Designing a nanobody against a Lysobacter Hpt domain

The target is an Hpt (histidine phosphotransfer) domain protein from Lysobacter, and the binder is a nanobody.

Target sequence: MKTPGFEPLSRLLRGDAARVRRVLEVFARCTGEDLQQLDRAWASRDWATIGALTHKMKSGCLQIGETSAAEGLASIEREVSAGSADDTLGRIFATTRDELDGVMMRVIAYLAYPDEAGEA

Starting nanobody: QVQLQESGGGLVQAGGSLRLSCAASGSIKYIVAMGWYRQAPGKLRELVAAISDYGRSIYADSVKGRFTISRDNAKNTVYLQMNSLKAEDTAVYYCNAAPNYSRSGDQYWGQGTQVTVSS

The predicted pose of the binder on its target:
């Protein structure tokens, strides 16, 4: 009751809090690593790596119901595939990266709460 | 290991202000977020505010507009400025640090500092 957020994921998992927690733990581990690599790839203009990471992270965001972040990742992937390295890509990246930081913070806050037994 | 030391709690009248500090030491380079949680007697611990190493802050709805979290230039200390305090803000406030989960799944906690808001 004091662990708000991720309602679409919770609904998909039929309110099984233990499964929700396990999915978010895997997401945090994988996406935490991917974000560090993404930031390095952005700094070095490594478009191939940016494309691969945004594709991978899009799937994770969809799995936990973060559709807005997934849409941002898809936009970055599309612009990189098209060879569009302009101001528009820069703005999309900055907006999406900030949104992903918010996702990670909400996951971290969810995981800080005590684990509740899965009674669902 | 990361060690967190809170300070700045105390007794204050409703409408008053306090500033909490939390200094981190140890293996701090892998910490991606720091923040404050609170626990009132008989209640579950709840998020108050957190700030990421990227610079984003999040707040519980009950404190938005009244509390501000910030991080100093050394990146080892976070602050919680608490304004317009209310009786329902009375709790033990715990500093929290979260690692990059690819490295560690453990979140770290301070020992807590008491904030008491009198009417």
């Amino acid at each position: 009751m004091k662990t708000p957020g991720f309602e679409p994921l919770s609904r998909l998992l039929r309110g099984d809090a233990a499964r929700v927690r396990r999915v978010l733990e895997v997401f945090a581990r994988c996406t935490g690593e991917d974000l560090q690599q993404l930031d390095r790839a952005w700094a070095s203009r490594d478009w191939a790596t940016i494309g691969a990471l945004t594709h991978k992270m899009k799937s994770g965001c969809l799995q936990i119901g973060e559709t807005s972040a997934a849409e941002g990742l898809a936009s970055i992937e599309r612009e990189v595939s098209a060879g569009s390295a302009d101001d528009t890509l820069g703005r999309i990246f900055a907006t999406t990266r900030d949104e992903l930081d918010g996702v990670m913070m909400r996951v971290i806050a969810y995981l800080a709460y005590p684990d509740e037994a899965g009674e669902a | 290991q990361v060690q967190l030391q809170e300070s700045g709690g105390g007794l204050v009248q409703a409408g008053g202000s306090l500033r909490l500090s939390c200094a981190a030491s140890g293996s701090i380079k892998y910490i991606v977020a720091m923040g404050w949680y609170r626990q009132a007697p008989g209640k579950l611990r709840e998020l108050v505010a957190a700030i990421s190493d990227y610079g984003r802050s999040i707040y519980a709805d009950s404190v938005k507009g009244r509390f501000t979290i910030s991080r100093d230039n050394a990146k080892n200390t976070v602050y919680l400025q608490m304004n317009s305090l209310k009786a329902e803000d009375t709790a033990v406030y715990y500093c929290n640090a979260a690692p990059n989960y690819s490295r560690s799944g453990d979140q770290y906690w301070g020992q807590g500092t008491q904030v008491t808001v009198s009417s």

The site is largely helical. On the target, hydrophobic M105, I108, L111 and A112 lie among charged residues such as R29, R97, D98, D101 and R106. The nanobody meets them with its CDR2 and CDR3 loops and part of its framework. Numbering runs sequentially along each chain, without an antibody scheme.

All structures and binding outcomes here are computed, not measured. Each variant mutates the parent sequence, the best nanobody so far, and is compared with it.

1. R56I replaces a CDR2 arginine that forms a salt bridge and a backbone hydrogen bond with target D98, while R103P changes a CDR3 residue with no stable contact. The variant is predicted to bind much worse. P103 reaches target E25, A28, R29 and L111, but I56 only rests against D98 and M105. Losing the polar links may outweigh the new packing.

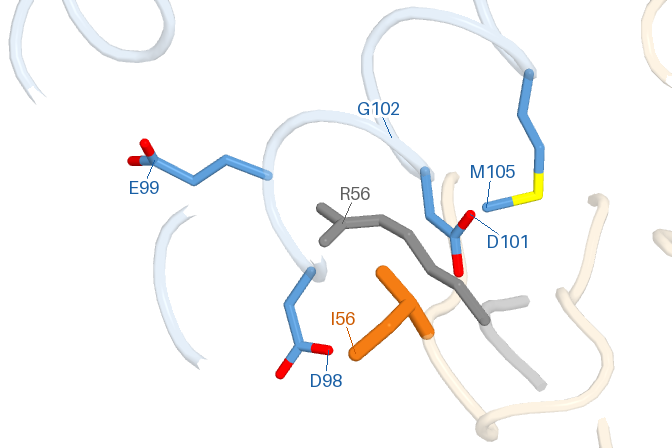
R56I near target D98, D101 and M105, with the old side chain gray, the new one orange and target residues blue. Throughout, dashed lines are the polar contacts of just the one model drawn; some don't hold up in repeat predictions, and the text doesn't count them.

2. R56I again removes the arginine that holds target D98, now with S57A at a CDR2 position lacking steady contacts. The pair is predicted to impair binding severely, and no reliable pose emerges. The shared mutation suggests that this parent depends on R56.

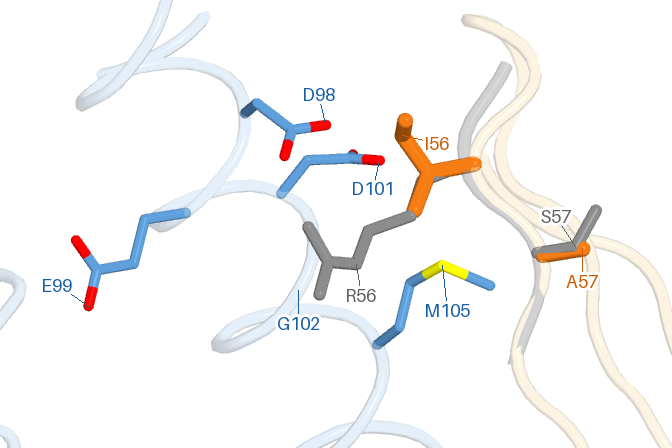
R56I and S57A laid onto the parent's pose, near target D98, D101 and M105.

3. A50S and Y54D alter CDR2, where A50 grazes target M105 and Y54 lies against R97 and D101. In CDR3, N100T changes a hydrogen-bond partner of target Q36, and Y101F a ring touching A28, R29 and L111. Binding is predicted to be far worse, with no dependable pose. An aspartate near target D101 could be repelled, but the cause is unresolved.

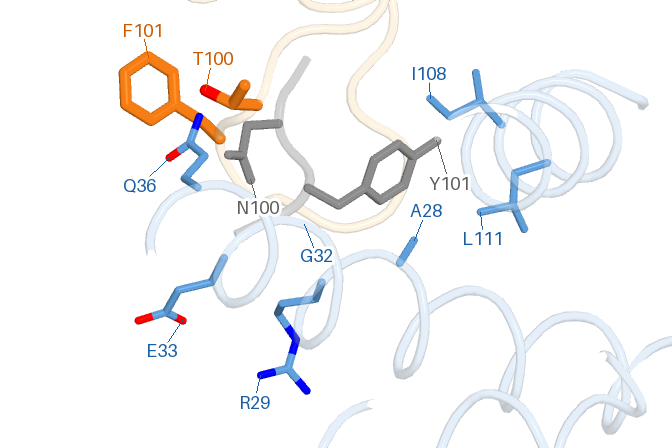
Y101F and N100T laid onto the parent's pose, near target A28, R29, Q36 and L111.

4. Y54R replaces the tyrosine against target R97 and D101, and S102D a CDR3 serine brushing R29 and E33. K29S in CDR1 and S57A change residues without steady contacts. This variant is predicted to bind better and becomes the parent sequence. R54 forms a salt bridge with target D39, despite lying near positive R97, and D102 meets R29. Better charge matching may help, though no mutation is isolated.

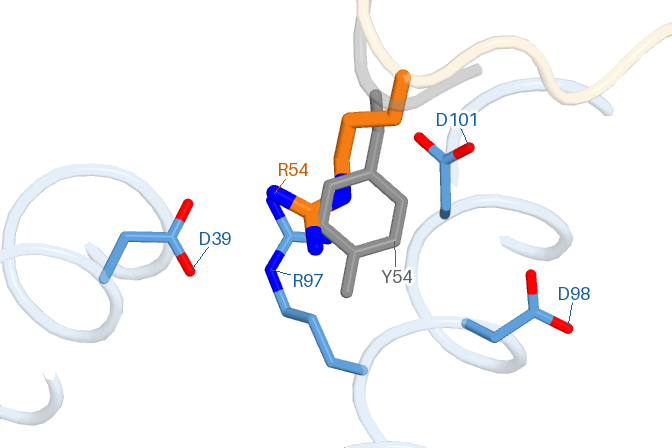
Y54R among target D39, R97, D98 and D101.

5. A33Y enlarges a CDR1 residue touching target M105, and S52D replaces a CDR2 serine hydrogen-bonded to D101. A50V and R103D change residues with no steady contact in this parent. Together they are predicted to impair binding greatly. Y33 and V50 both reach target M105, but the pose shifts and D52 faces D101 without the hydrogen bond. Repulsion and crowding are both plausible.

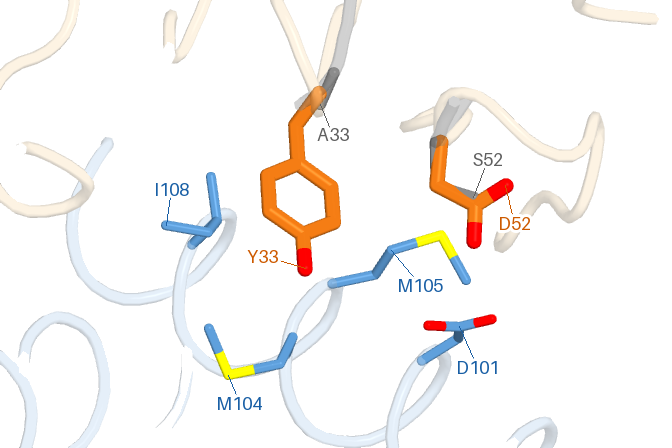
A33Y and S52D near target D101, M105 and I108.

6. Y101W enlarges the ring lying on target G32, M104 and I108, and R103P replaces an arginine with no stable partner. The pair is predicted to improve binding and is carried forward. W101 adds target M105 to the ring's contacts, while P103 settles against E25, A28 and L111. Broader hydrophobic burial probably helps, even as binder R56 loses its salt bridge to target D98. Variant 1 shows that proline is no guarantee by itself.

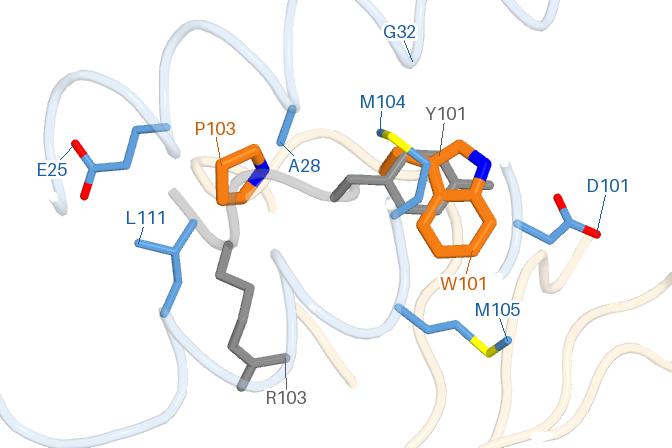
Y101W and R103P with target E25, A28, G32, M104, M105 and L111.

7. I58K changes a CDR2 residue against target M105 and R106, and D102Y replaces the aspartate beside R29. The variant is predicted to bind far worse. Y102 still touches target R29, but K58 leaves M105, as do binder A33 and A50. Trading hydrophobic cover for a positive charge beside target R106 is a likely cost.

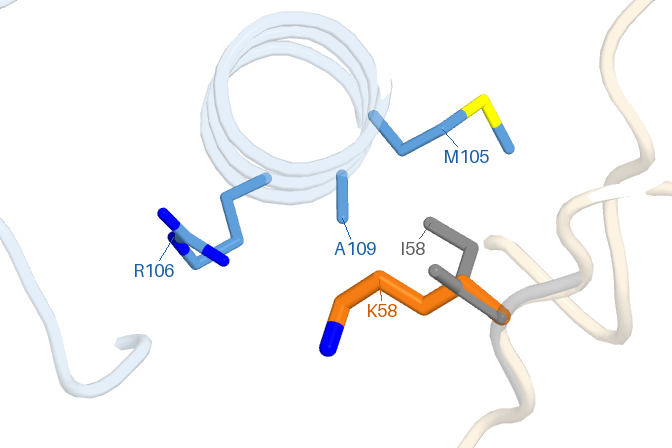
I58K near target M105, R106 and A109, with the old binder laid onto the new pose.

8. I51M, S52P and R54K alter CDR2 residues that respectively graze target M105, hydrogen-bond to D101 and lie against R97. P103Q replaces the proline on target E25, A28 and L111. Binding is predicted to be much worse. The nanobody takes a different pose, with K54 at target E33 and Q103 lacking steady contact. Proline cannot supply the serine's hydrogen bond, which may contribute.

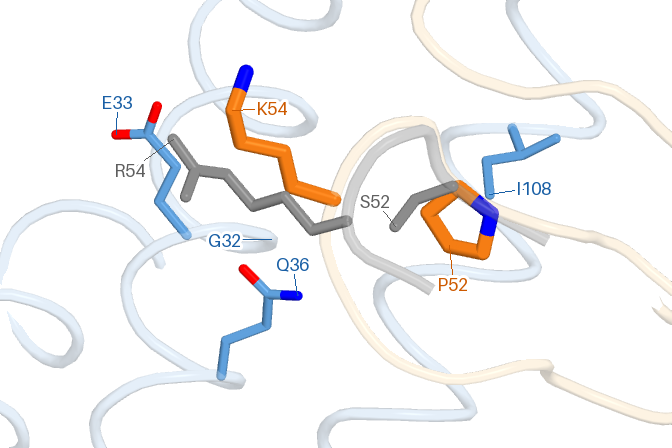
R54K and S52P near target G32, E33, Q36 and I108, with the old binder laid onto the new pose.

9. S52T adds a methyl group to the serine bonded to target D101, and I58V trims the residue on M105 and R106. These mutations are predicted to impair binding. T52 keeps the hydrogen bond, but V58 no longer reaches target R106, and binder A33 and R56 lose M105. The fit around the methionine may be sensitive to small changes in shape.

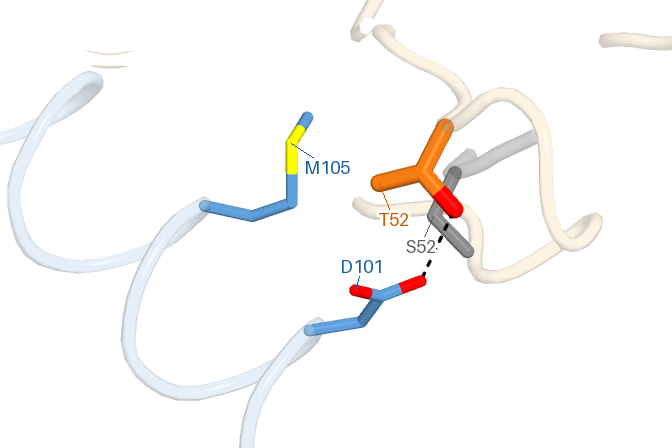
S52T beside target D101 and M105.

10. A33N changes a contact with target M105, D53P removes a CDR2 acid near D101, R54K alters the neighbor of R97, and P103I replaces the proline on E25, A28 and L111. The variant is predicted to bind far worse. I103 retains only target L111, and N33 merely skims M105 and I108. The lost packing seems to outweigh any relief of repulsion at position 53.

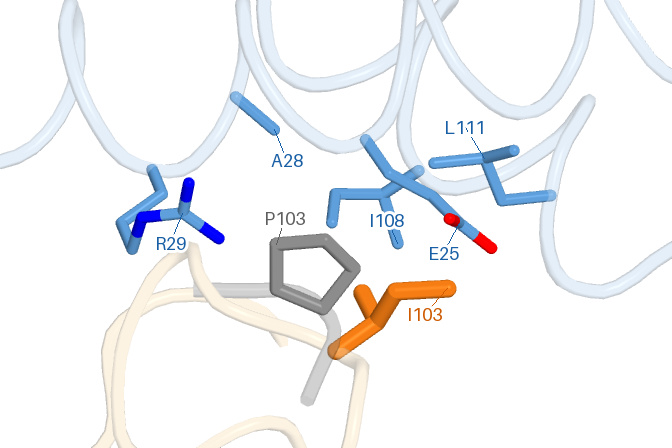
P103I near target E25, A28, R29 and L111.

11. I51N changes a residue at the fringe of target M105, and S52T again alters the partner of D101. The pair is predicted to bind worse. The hydrogen bond survives, but binder A50 and R56 lose target M105. Together with variant 9, this suggests that threonine's extra bulk disturbs nearby packing.

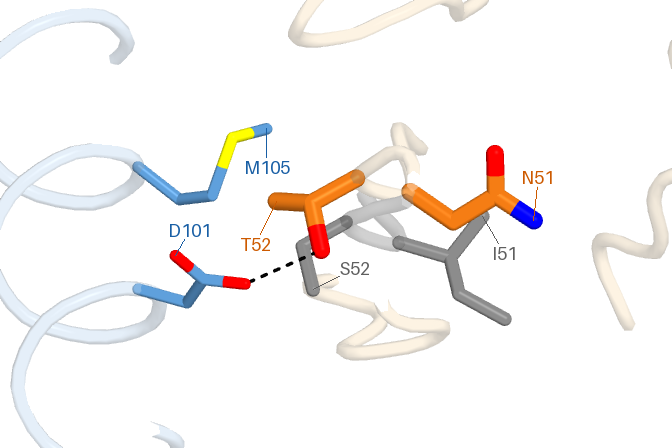
S52T and I51N beside target D101 and M105.

12. I58V shortens the side chain on target M105 and R106, while Q107Y changes a CDR3 residue that grazes I108. Predicted binding is about the same, and the parent is retained. V58 keeps target M105 and exchanges R106 for A109, while Y107 stays peripheral. Valine appears tolerable, pointing further toward S52T as the liability in variant 9.

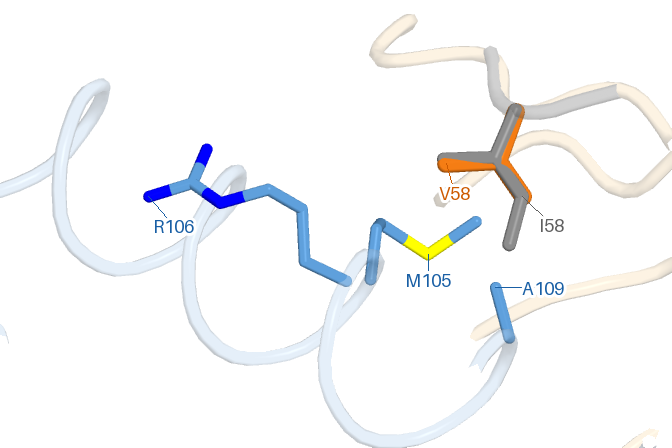
I58V near target M105, R106 and A109, with the old binder laid onto the new pose.

13. I51M and S52M put methionines in place of a marginal contact with target M105 and the hydrogen bond to D101. They are predicted to impair binding sharply. M52 touches both target residues without that bond, the pose shifts, and binder A33 and A50 lose M105. The space at position 52 is probably too tight for a long side chain.

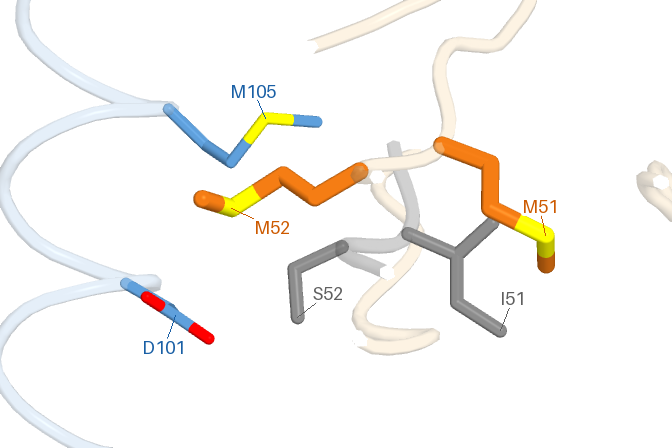
S52M and I51M beside target D101 and M105.

14. A50N, D53Y and R54E change residues next to target M105, D101 and R97, respectively. W101Y shrinks the ring covering target G32, M104, M105 and I108. Binding is predicted to be far worse, and the complex cannot be modelled reliably. As in variant 3, an acid at position 54 is a suspect, but other mutations confound it.

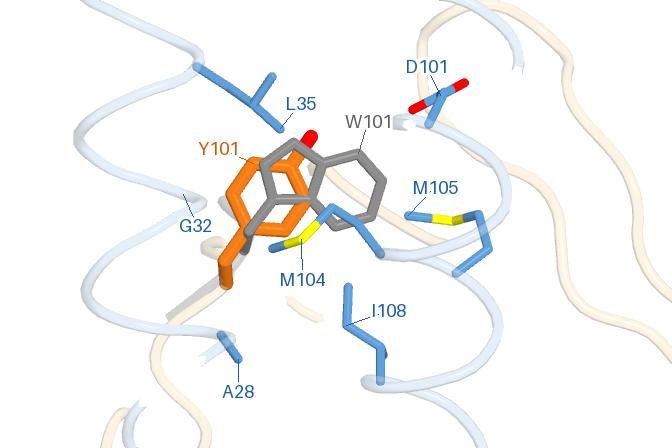
W101Y near target G32, M104, M105 and I108.

15. S52K replaces the serine bonded to target D101, and R56L the arginine bonded to the backbone of D98. The variant is predicted to bind much worse. K52 gains a salt bridge to target D101, yet L56 loses D98, and binder A33 and A50 lose M105. A favorable charge pair apparently cannot make up for disrupted packing.

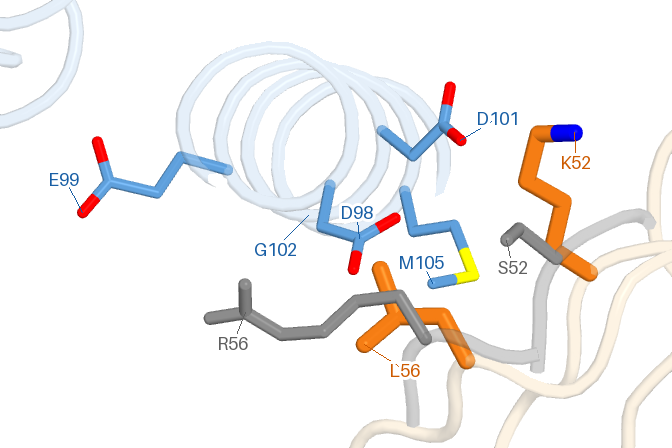
R56L and S52K near target D98, D101 and M105.

16. R56I replaces the arginine that bonds to the backbone of target D98 and sits near positive R106. N100T changes a residue that now lacks steady contacts. The pair is predicted to improve binding and becomes the parent sequence. I56 lies against target D98, D101 and M105 without the like-charge encounter, while T100 makes no stable contact. Unlike in variants 1 and 2, the parent's R56 has no salt bridge to lose, and R54 offers another positive charge nearby. That context may explain the reversal, although N100T could also contribute.

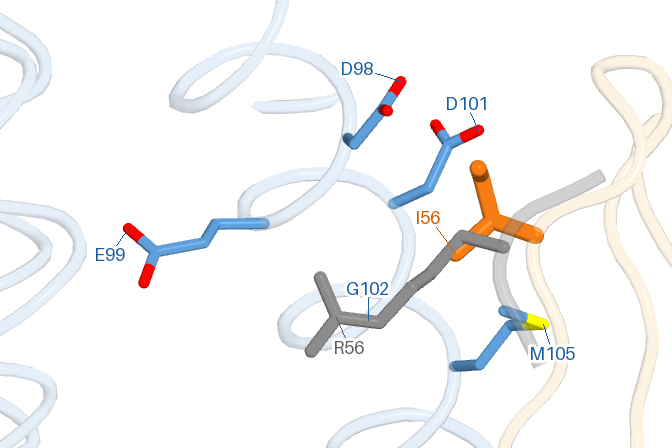
R56I near target D98, D101, G102 and M105.

The best design overall is variant 16, which carries K29S, Y54R, R56I, S57A, N100T, Y101W, S102D and R103P. It is predicted to bind far better than the starting nanobody, with a confidently modelled interface in which R54 forms salt bridges to target D98 and D101.

Final nanobody: QVQLQESGGGLVQAGGSLRLSCAASGSISYIVAMGWYRQAPGKLRELVAAISDRGIAIYADSVKGRFTISRDNAKNTVYLQMNSLKAEDTAVYYCNAAPTWDPSGDQYWGQGTQVTVSS

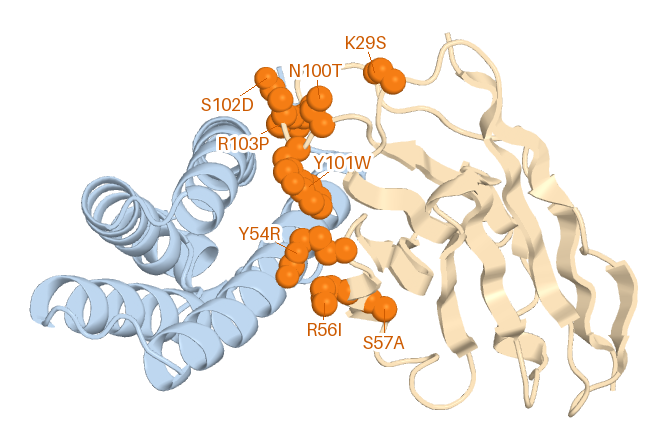
The final complex, with the target pale blue, the binder pale orange and the side chains that differ from the start as orange spheres.

The predictions favor a binder that encloses target M105, using small A33 and A50, hydrophobic I56 and I58, and a broad ring at 101. That tryptophan also covers target G32, M104 and I108, while P103 fits against E25, A28 and L111 and D102 meets R29. Framework Y37, L44 and L47 extend the interface to target A112, P114 and A109.

At target D98 and D101, the predictions favor serine at binder position 52 for a compact hydrogen bond, with an arginine nearby. Isoleucine at 56 is favored only in the later background containing R54, W101, P103 and T100. They argue against larger residues at 52, acids at 54, lysine at 58 and polar replacements at 33 or 50. Because these mutations all come in combinations, each preference remains an inference.